Fitting an antibody to a ChrR-like cupin

The surface this antibody Fv covers on its target, a ChrR-like cupin domain-containing protein, has three main parts: a proline-rich loop near the N-terminus, a stretch of strand and loop later in the chain, and a C-terminal helix mixing acidic and hydrophobic side chains. All structures and outcomes here are computed predictions, not measurements.

Target sequence: MATMPEDATRVYTSHEKPWLPVPMVPKGEAWIKVIIVDEERKCVVFKFRFSPDSELVPHTHECHAVAYTISGEWEYEGLTLPEGAVAYEPVHSTHTPSSKPGSELAVVLTSESDRFLINHMPDGTDIEFDLEFFKQMAAIETAEDLEKLVEQVQAQS

Starting antibody: VH: QVQLVQSGAEVKKPGASVKVSCKASGYDFTDYYMHWVRQAPGQGLEWMGRIYPDDGLTKYAPRLQDRVTMTRDTSTSTVYMELSSLRSEDTAVYYCARSVLVLFYLNYWGQGTTVTVSS VL: DVVMTQSPLSLPVTLGQPASISCKSSQSQKYSLGIFYFNWFQQRPGQSPRRLIYEAFNRASGVPDRFSGSGSGTDFTLKISRVEAEDVGVYYCMQMYKLLVTFGQGTRLEIK

Backbone model:
């Protein structure tokens, strides 16, 4: 596979990538922008955005996470995370995040496997954001790419 | 604060064209789809199509695709919907509505623009 | 060529009683990225439509918990557990399939 040499510095800018909607958000809206997926090191870097008055479903980490609050404020389980806060979230922790004013984060996930986040839906089912999920999101560079993905999935159903 | 402000009411004759504008503010205009939905008097909602302001690409309802054109001006954050070869059944309130990509939430709507087509 | 059929088209309800609105699609709605591309909208008299339920089950911000959505496949239901006077209006289901949007015909809810 012809790629850049692994020892070269790579710079990624995120401004040209679309914000992708995060599904199954019980209140408000949320978006993700995947910047880096390192398959070998099981490392994913993305930006995440909460709308005002948003709440996510509970999720369990199968990875370590570091979240830097770029702007706004978010919270979970009695912790408030204002602009500039750095959260370290260990493997097997479970969080139900929310954001009253809205917020934007930079997130680094590192895992020992292909598993990263398990989202716990109200109906009792689980939806995983695993390595393949992040690879698919990272491959989306335009709205047209996202549209094609949705059409393909709907055709297979 | 998201706002969608539409142009004023129009009265047209059959066979003419109408161009309705929708000016967006309070968000990054190019990050969201803009949809057009119309509602004839006493009738339900009919989706006409959408445009993605970033690239100008459109998707139209099949019933209208030969008569509708949507465009945008990113410098003024404005979307336009033009409907040609007007008929009396095109009399309706025309709404613009914003959505996130592909989830089609339509979570913000303009105030509506009444277009009347009469002889 | 998706057709969305709502029933009933007219729904007179006594204040405080439950209401239920059915929406059937000619095209089965399947999960895509773990969700249904299905929404409910409310249009109060003289107002623009507003989003009520998204992804079939989720209440939009500011929507009271007396509203709920359910369903799968071709059949979806909007329920109001106790109808209030402010609930008067027309309710629309909406589905996206292959990037095309279809609304149901609408259900007019009135207090009798």
């Amino acid at each position: 596979m012809a790629t850049m040499p692994e020892d070269a510095t790579r710079v990624y800018t995120s401004h040209e990538k679309p914000w992708l909607p995060v599904p199954m958000v019980p209140k408000g809206e949320a978006w993700i922008k995947v910047i880096i997926v390192d398959e070998e090191r099981k490392c994913v870097v993305f930006k995440f955005r909460f709308s005002p008055d948003s709440e996510l479903v509970p999720h369990t980490h199968e990875c370590h996470a570091v979240a830097y609050t770029i702007s706004g404020e978010w919270e979970y389980e009695g912790l408030t995370l204002p602009e500039g806060a750095v959260a370290y979230e260990p493997v097997h922790s479970t969080h139900t995040p929310s954001s009253k004013p809205g917020s934007e984060l930079a997130v680094v996930l590192t895992s020992e496997s292909d598993r990263f986040l398990i989202n716990h839906m109200p109906d009792g089912t689980d939806i995983e954001f695993d390595l393949e999920f992040f690879k698919q999101m990272a491959a989306i560079e335009t709205a047209e790419d996202l549209e094609k993905l949705v059409e393909q999935v709907q055709a297979q159903s | 604060q998201v706002q969608l402000v539409q142009s004023g009411a129009e009265v047209k004759k059959p066979g003419a064209s109408v161009k309705v504008s929708c000016k967006a503010s309070g968000y990054d205009f190019t990050d969201y789809y803009m949809h057009w939905v119309r509602q004839a008097p006493g009738q339900g909602l009919e989706w006409m199509g959408r445009i993605y302001p970033d690239d100008g690409l459109t998707k139209y309802a099949p019933r209208l695709q030969d008569r509708v054109t949507m465009t945008r001006d990113t410098s003024t954050s404005t979307v336009y919907m033009e409907l040609s070869s007007l008929r009396s059944e095109d009399t309706a309130v025309y709404y613009c509505a914003r959505s996130v990509l592909v989830l089609f939430y339509l979570n913000y709507w303009g105030q509506g623009t009444t277009v009347t087509v009469s002889s | 060529d998706v057709v969305m059929t709502q029933s009933p088209l007219s729904l007179p309800v006594t204040l405080g009683q439950p209401a239920s609105i059915s929406c059937k699609s000619s095209q089965s709605q399947k999960y895509s990225l773990g969700i249904f591309y299905f929404n409910w909208f409310q249009q109060r008299p003289g107002q623009s439509p507003r989003r009520l339920i998204y992804e079939a089950f989720n209440r939009a911000s500011g929507v009271p918990d007396r509203f709920s959505g359910s369903g799968s496949g071709t059949d979806f239901t909007l329920k109001i557990s106790r109808v209030e006077a402010e609930d008067v209006g027309v309710y629309y289901c909406m589905q996206m399939y292959k990037l095309l949007v279809t609304f149901g015909q609408g259900t007019r809810l009135e207090i009798k």

Numbering is sequential along each chain. Antibody residues are marked heavy or light, and all others belong to the target. Each variant is built on and compared with the parent, the best design so far.

1. Heavy Y33R replaces a CDR-H1 tyrosine that rests against Glu147 on the target helix and hydrogen-bonds to it. Does this variant retain less predicted affinity than the parent? Result: Yes, far less, and the parent stays. The complex cannot be modelled reliably, so there are no new contacts to interpret. A positive charge near the glutamate is apparently no substitute for tyrosine.

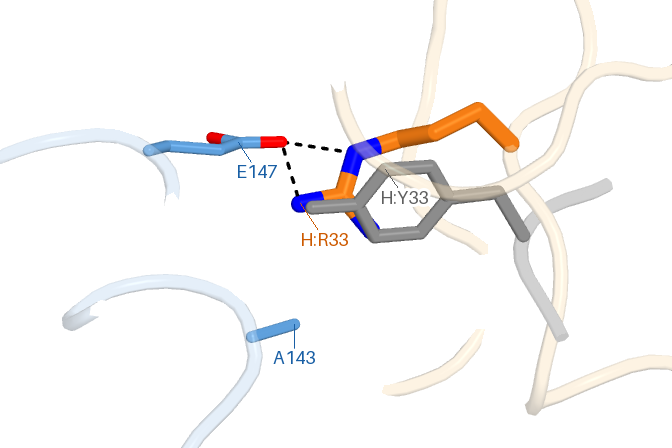
Heavy Y33R beside target Ala143 and Glu147, with the old side chain gray, the new one orange and target residues blue. Throughout, dashed lines are the polar contacts of just the one model drawn; some don't hold up in repeat predictions, and the text doesn't count them.

2. Heavy V100Q changes a CDR-H3 valine lying against Pro21 and Trp31. Where does the variant land relative to the parent? Result: Above it in the predictions, so it becomes the parent. Glutamine keeps Pro21 and trades Trp31 for Glu29, an acidic neighbour that probably suits a polar amide. Elsewhere, light Leu33 reaches Leu149, while light Ser32 loosens from Val153.

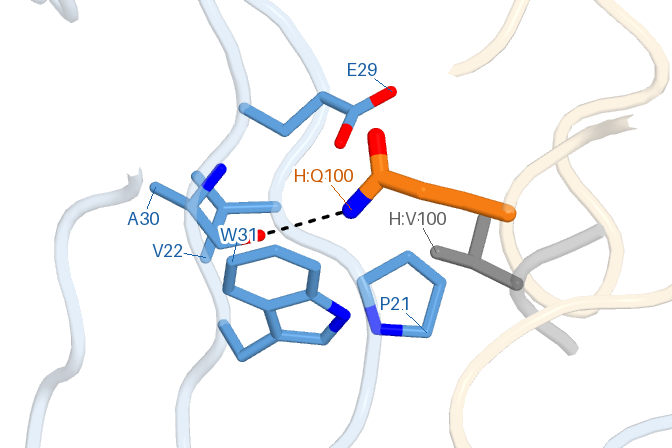
Heavy V100Q with target Pro21, Glu29 and Trp31.

3. Heavy Y108R swaps a CDR-H3 tyrosine that has no lasting hold on the target. Does it leave predicted affinity intact? Result: Yes, essentially intact, and the parent stays. Arginine also fails to engage the target, which likely explains why little changes.

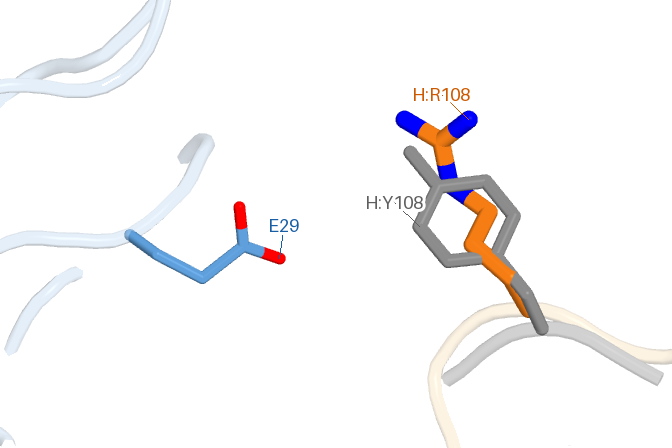
Heavy Y108R with target Glu29.

4. Light N58F replaces a CDR-L2 asparagine that only grazes Met121 and Pro122. Is this variant expected to retain less affinity than the parent? Result: No, it is predicted to hold more, and the mutation is carried forward. Phenylalanine settles against both residues and reaches Met24, Pro26 and Val57, while neighbouring light Phe57 gains Pro122. The ring appears to fill a hydrophobic patch that asparagine is too small and polar to use.

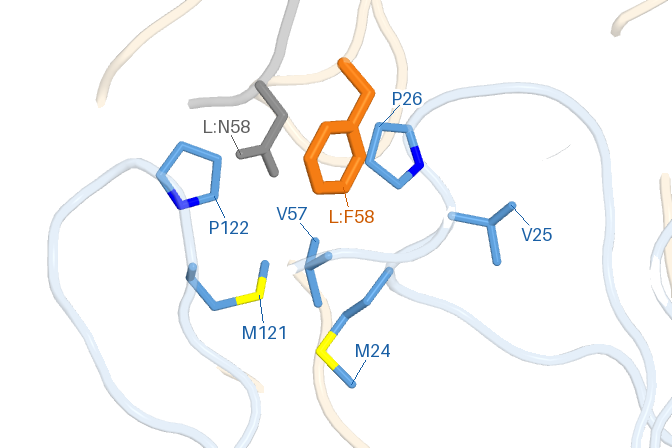
Light N58F among target Met24, Pro26, Val57, Met121 and Pro122.

5. Heavy L57V shortens a CDR-H2 leucine that brushes Glu144. Where does the variant land against the parent? Result: On par in the predictions, so it is set aside. Valine makes no consistent contact, suggesting that this glancing touch contributes little.

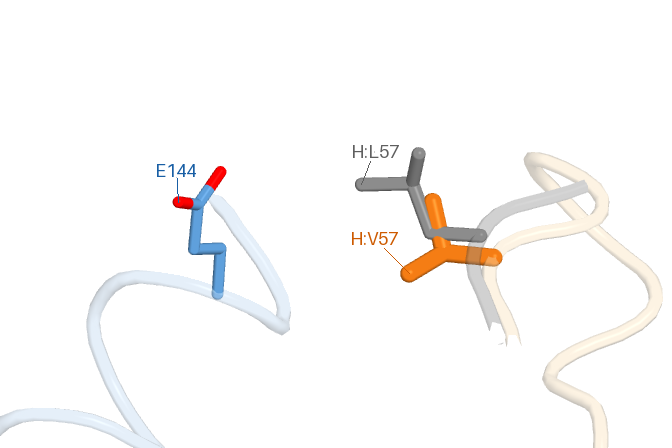
Heavy L57V with target Glu144.

6. Light Y37H changes a CDR-L1 tyrosine that leans on Val150. Does modelled affinity stay intact? Result: Yes, it is about the same, and the parent stays. Histidine only skims Val150 and Gln154, and contacts elsewhere are both gained and lost. A smaller, polar ring seems adequate here.

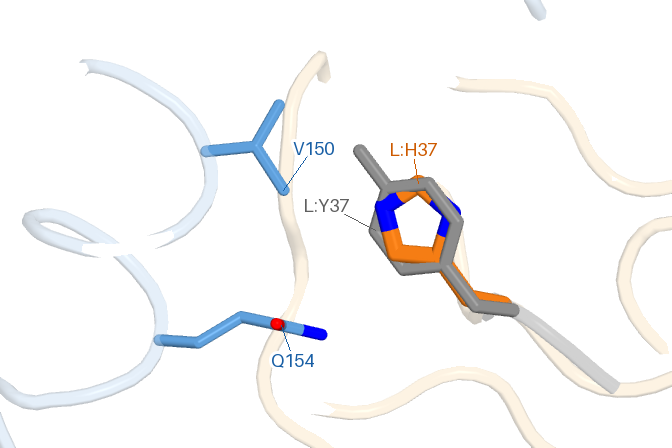
Light Y37H with target Val150 and Gln154.

7. Light S32T adds a methyl group to a CDR-L1 serine in faint contact with Val153, Gln154 and Ser157. Does the variant retain less predicted affinity? Result: No, it holds more and becomes the parent. Threonine sits against Val150, Val153 and Gln154. Its methyl plausibly improves the fit to the helix's valines, even though heavy Val102 leaves Val150 and light Tyr31 loses a hydrogen bond to Asp123.

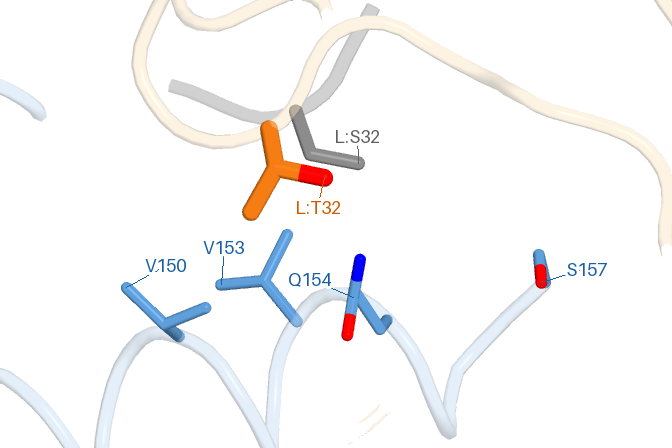
Light S32T with target Val150, Val153, Gln154 and Ser157.

8. Light Y37F removes the hydroxyl from the tyrosine beside Val150. Where does this variant land relative to the parent? Result: Below it in the predictions, so tyrosine stays. Phenylalanine still meets Val150, and the contacts offer no clear explanation. Since histidine is tolerated, a polar group on the ring may matter.

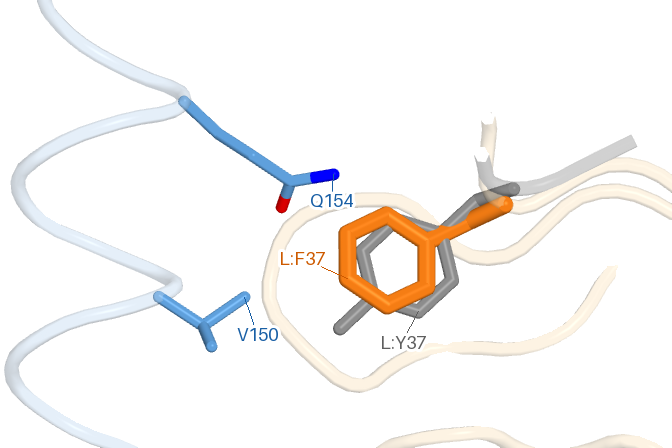
Light Y37F with target Val150 and Gln154.

9. Heavy Y33F takes the hydroxyl from the tyrosine that hydrogen-bonds to Glu147. Does it leave predicted affinity intact? Result: No, it drops, and the parent stays. The ring lies against Ala143 and Glu147 but cannot donate a hydrogen bond, the likely source of the loss.

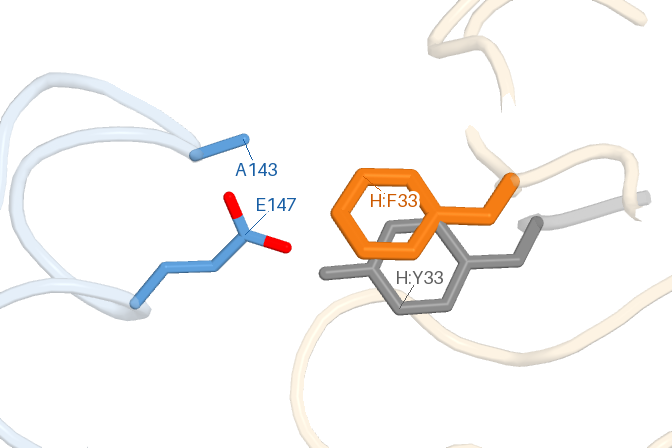
Heavy Y33F with target Ala143 and Glu147.

10. Light L99N replaces a CDR-L3 leucine resting on Glu147 and Glu151. Does the variant retain less computed affinity than the parent? Result: No, about the same, and leucine stays. Asparagine hydrogen-bonds to Glu151, which may offset the lost packing.

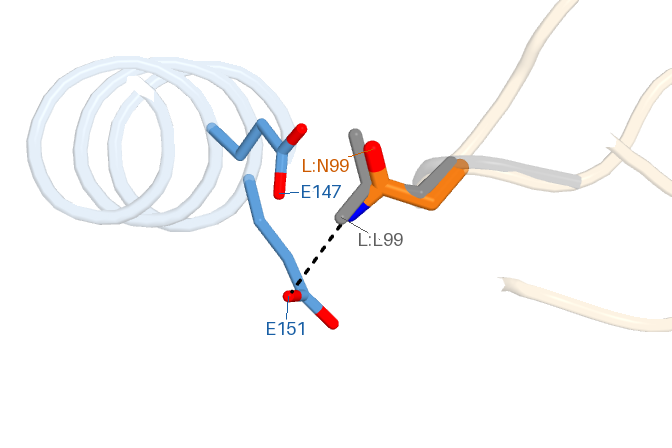
Light L99N with target Glu147 and Glu151.

11. Heavy Q100W puts tryptophan in place of the glutamine touching Pro21 and Glu29. Where does the variant land? Result: Below the parent in the predictions, so glutamine stays. Tryptophan contacts Pro21 and Trp31, as valine does in the starting design. Glu29 also loses its hydrogen bond with heavy Tyr32 and its salt bridge with heavy Arg98, suggesting that the bulky ring disrupts a polar network.

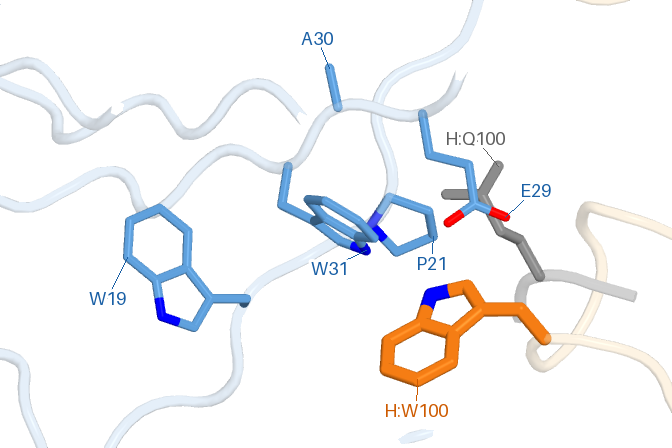
Heavy Q100W with target Trp19, Pro21, Glu29 and Trp31.

12. Light L99K brings a positive charge to where leucine meets Glu147 and Glu151. Is predicted affinity left intact? Result: Yes, it is roughly unchanged, and the parent stays. Lysine lies along Glu151 and forms a salt bridge with it. The cost of pulling water from both charges may cancel the benefit.

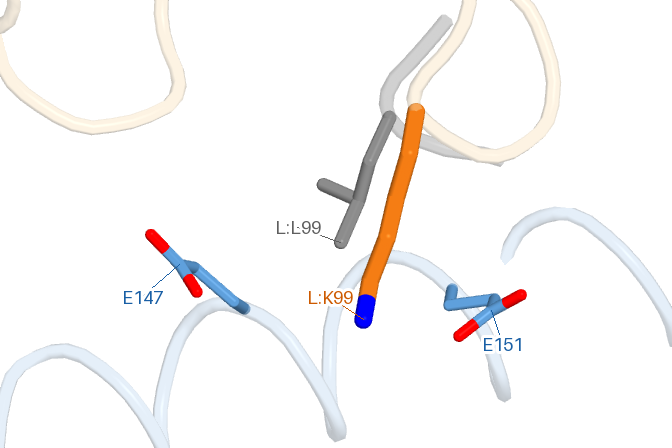
Light L99K with target Glu147 and Glu151.

13. Heavy Y105M replaces a CDR-H3 tyrosine that just reaches Pro23 and Met24. Does this variant retain less predicted affinity? Result: Yes, it retains less and is set aside. Methionine finds no stable partner on the target, light Glu55 loses Pro23, and light Leu33 loses Val150 and Val153. The tyrosine's own contacts seem too faint to explain this, so it may brace the surrounding loops.

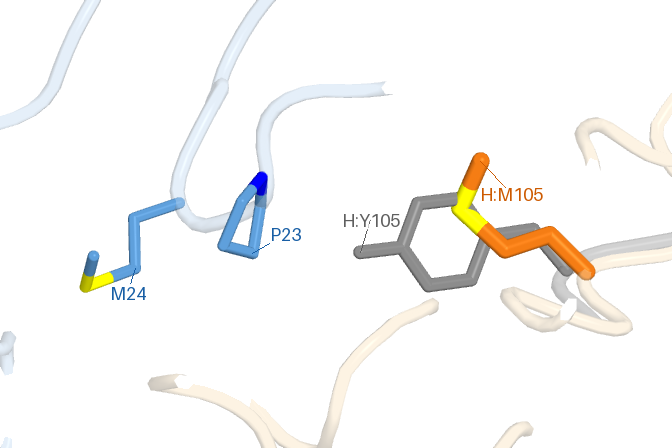
Heavy Y105M with target Pro23 and Met24.

14. Heavy Y33K substitutes lysine for the tyrosine hydrogen-bonded to Glu147. Where does the variant land relative to the parent? Result: Below it in the predictions, and tyrosine stays. Lysine does form a salt bridge with Glu147, but heavy Tyr32 loses Glu29, and heavy Gln100 leaves Pro21 while gaining a hydrogen bond to Glu29. Together with arginine and phenylalanine, this suggests that the site prefers a rigid ring and a hydroxyl in combination.

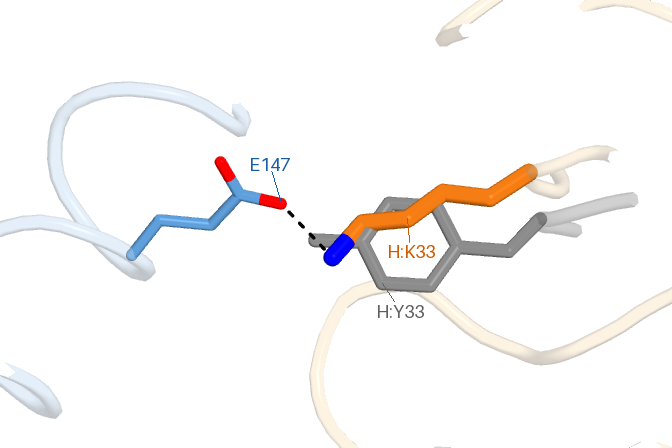
Heavy Y33K with target Glu147.

15. Light G34P changes a CDR-L1 glycine in marginal contact with Pro23, Met24, Ile127 and Phe129. Does it leave modelled affinity intact? Result: No, it drops, so glycine stays. Proline presses against Pro23, but light Thr32 loses Val150, and light Leu33 loses Leu149 and Val150. Its constrained backbone probably shifts the loop's seating on the helix.

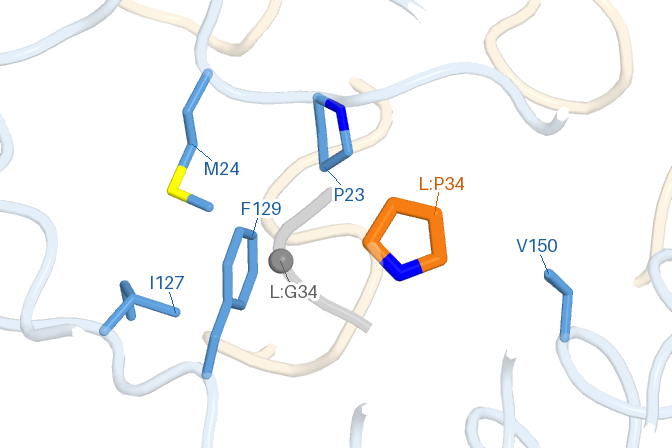
Light G34P with target Pro23, Met24, Ile127, Phe129 and Val150.

The best design overall is heavy V100Q + light N58F + light S32T. It ranks far above the start in the predictions, and its interface is modelled with confidence.

Final antibody: VH: QVQLVQSGAEVKKPGASVKVSCKASGYDFTDYYMHWVRQAPGQGLEWMGRIYPDDGLTKYAPRLQDRVTMTRDTSTSTVYMELSSLRSEDTAVYYCARSQLVLFYLNYWGQGTTVTVSS VL: DVVMTQSPLSLPVTLGQPASISCKSSQSQKYTLGIFYFNWFQQRPGQSPRRLIYEAFFRASGVPDRFSGSGSGTDFTLKISRVEAEDVGVYYCMQMYKLLVTFGQGTRLEIK

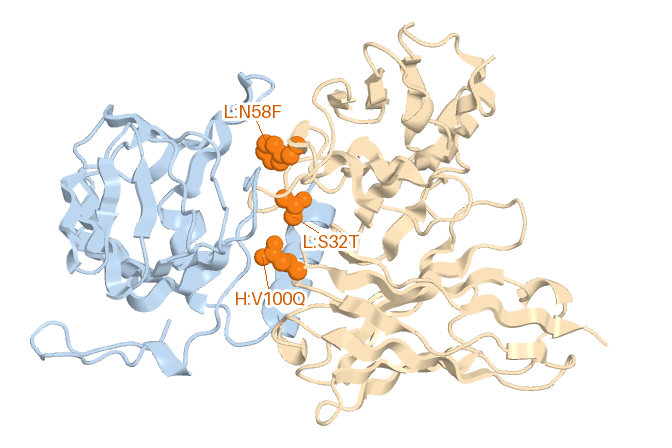
The whole final complex, with the target pale blue, the binder pale orange and side chains that differ from the start as orange spheres.

What does this target want from a binder? The predictions favor hydrophobic contact in two places: phenylalanine at light 58 for the methionine and proline patch, and threonine at light 32, alongside light Leu33, for the helix's valines. They also favor specific polar partners for two glutamates. Glu147 pairs with heavy Tyr33 and heavy Arg50, while Glu29 takes glutamine at heavy 100, surrounded by heavy Tyr32, heavy Arg98 and heavy Asn107.

Around these, the predictions favor keeping glycine at light 34, tyrosine at heavy 105 and a polar ring at light 37. Heavy 57, heavy 108 and light 99 tolerate the mutations tried without benefiting. The changes they disfavor are stripping the hydroxyl from heavy Tyr33 or light Tyr37, crowding Glu29 with a large ring, stiffening CDR-L1 at its glycine, and trading heavy Tyr33 for a positive charge simply because a glutamate lies opposite.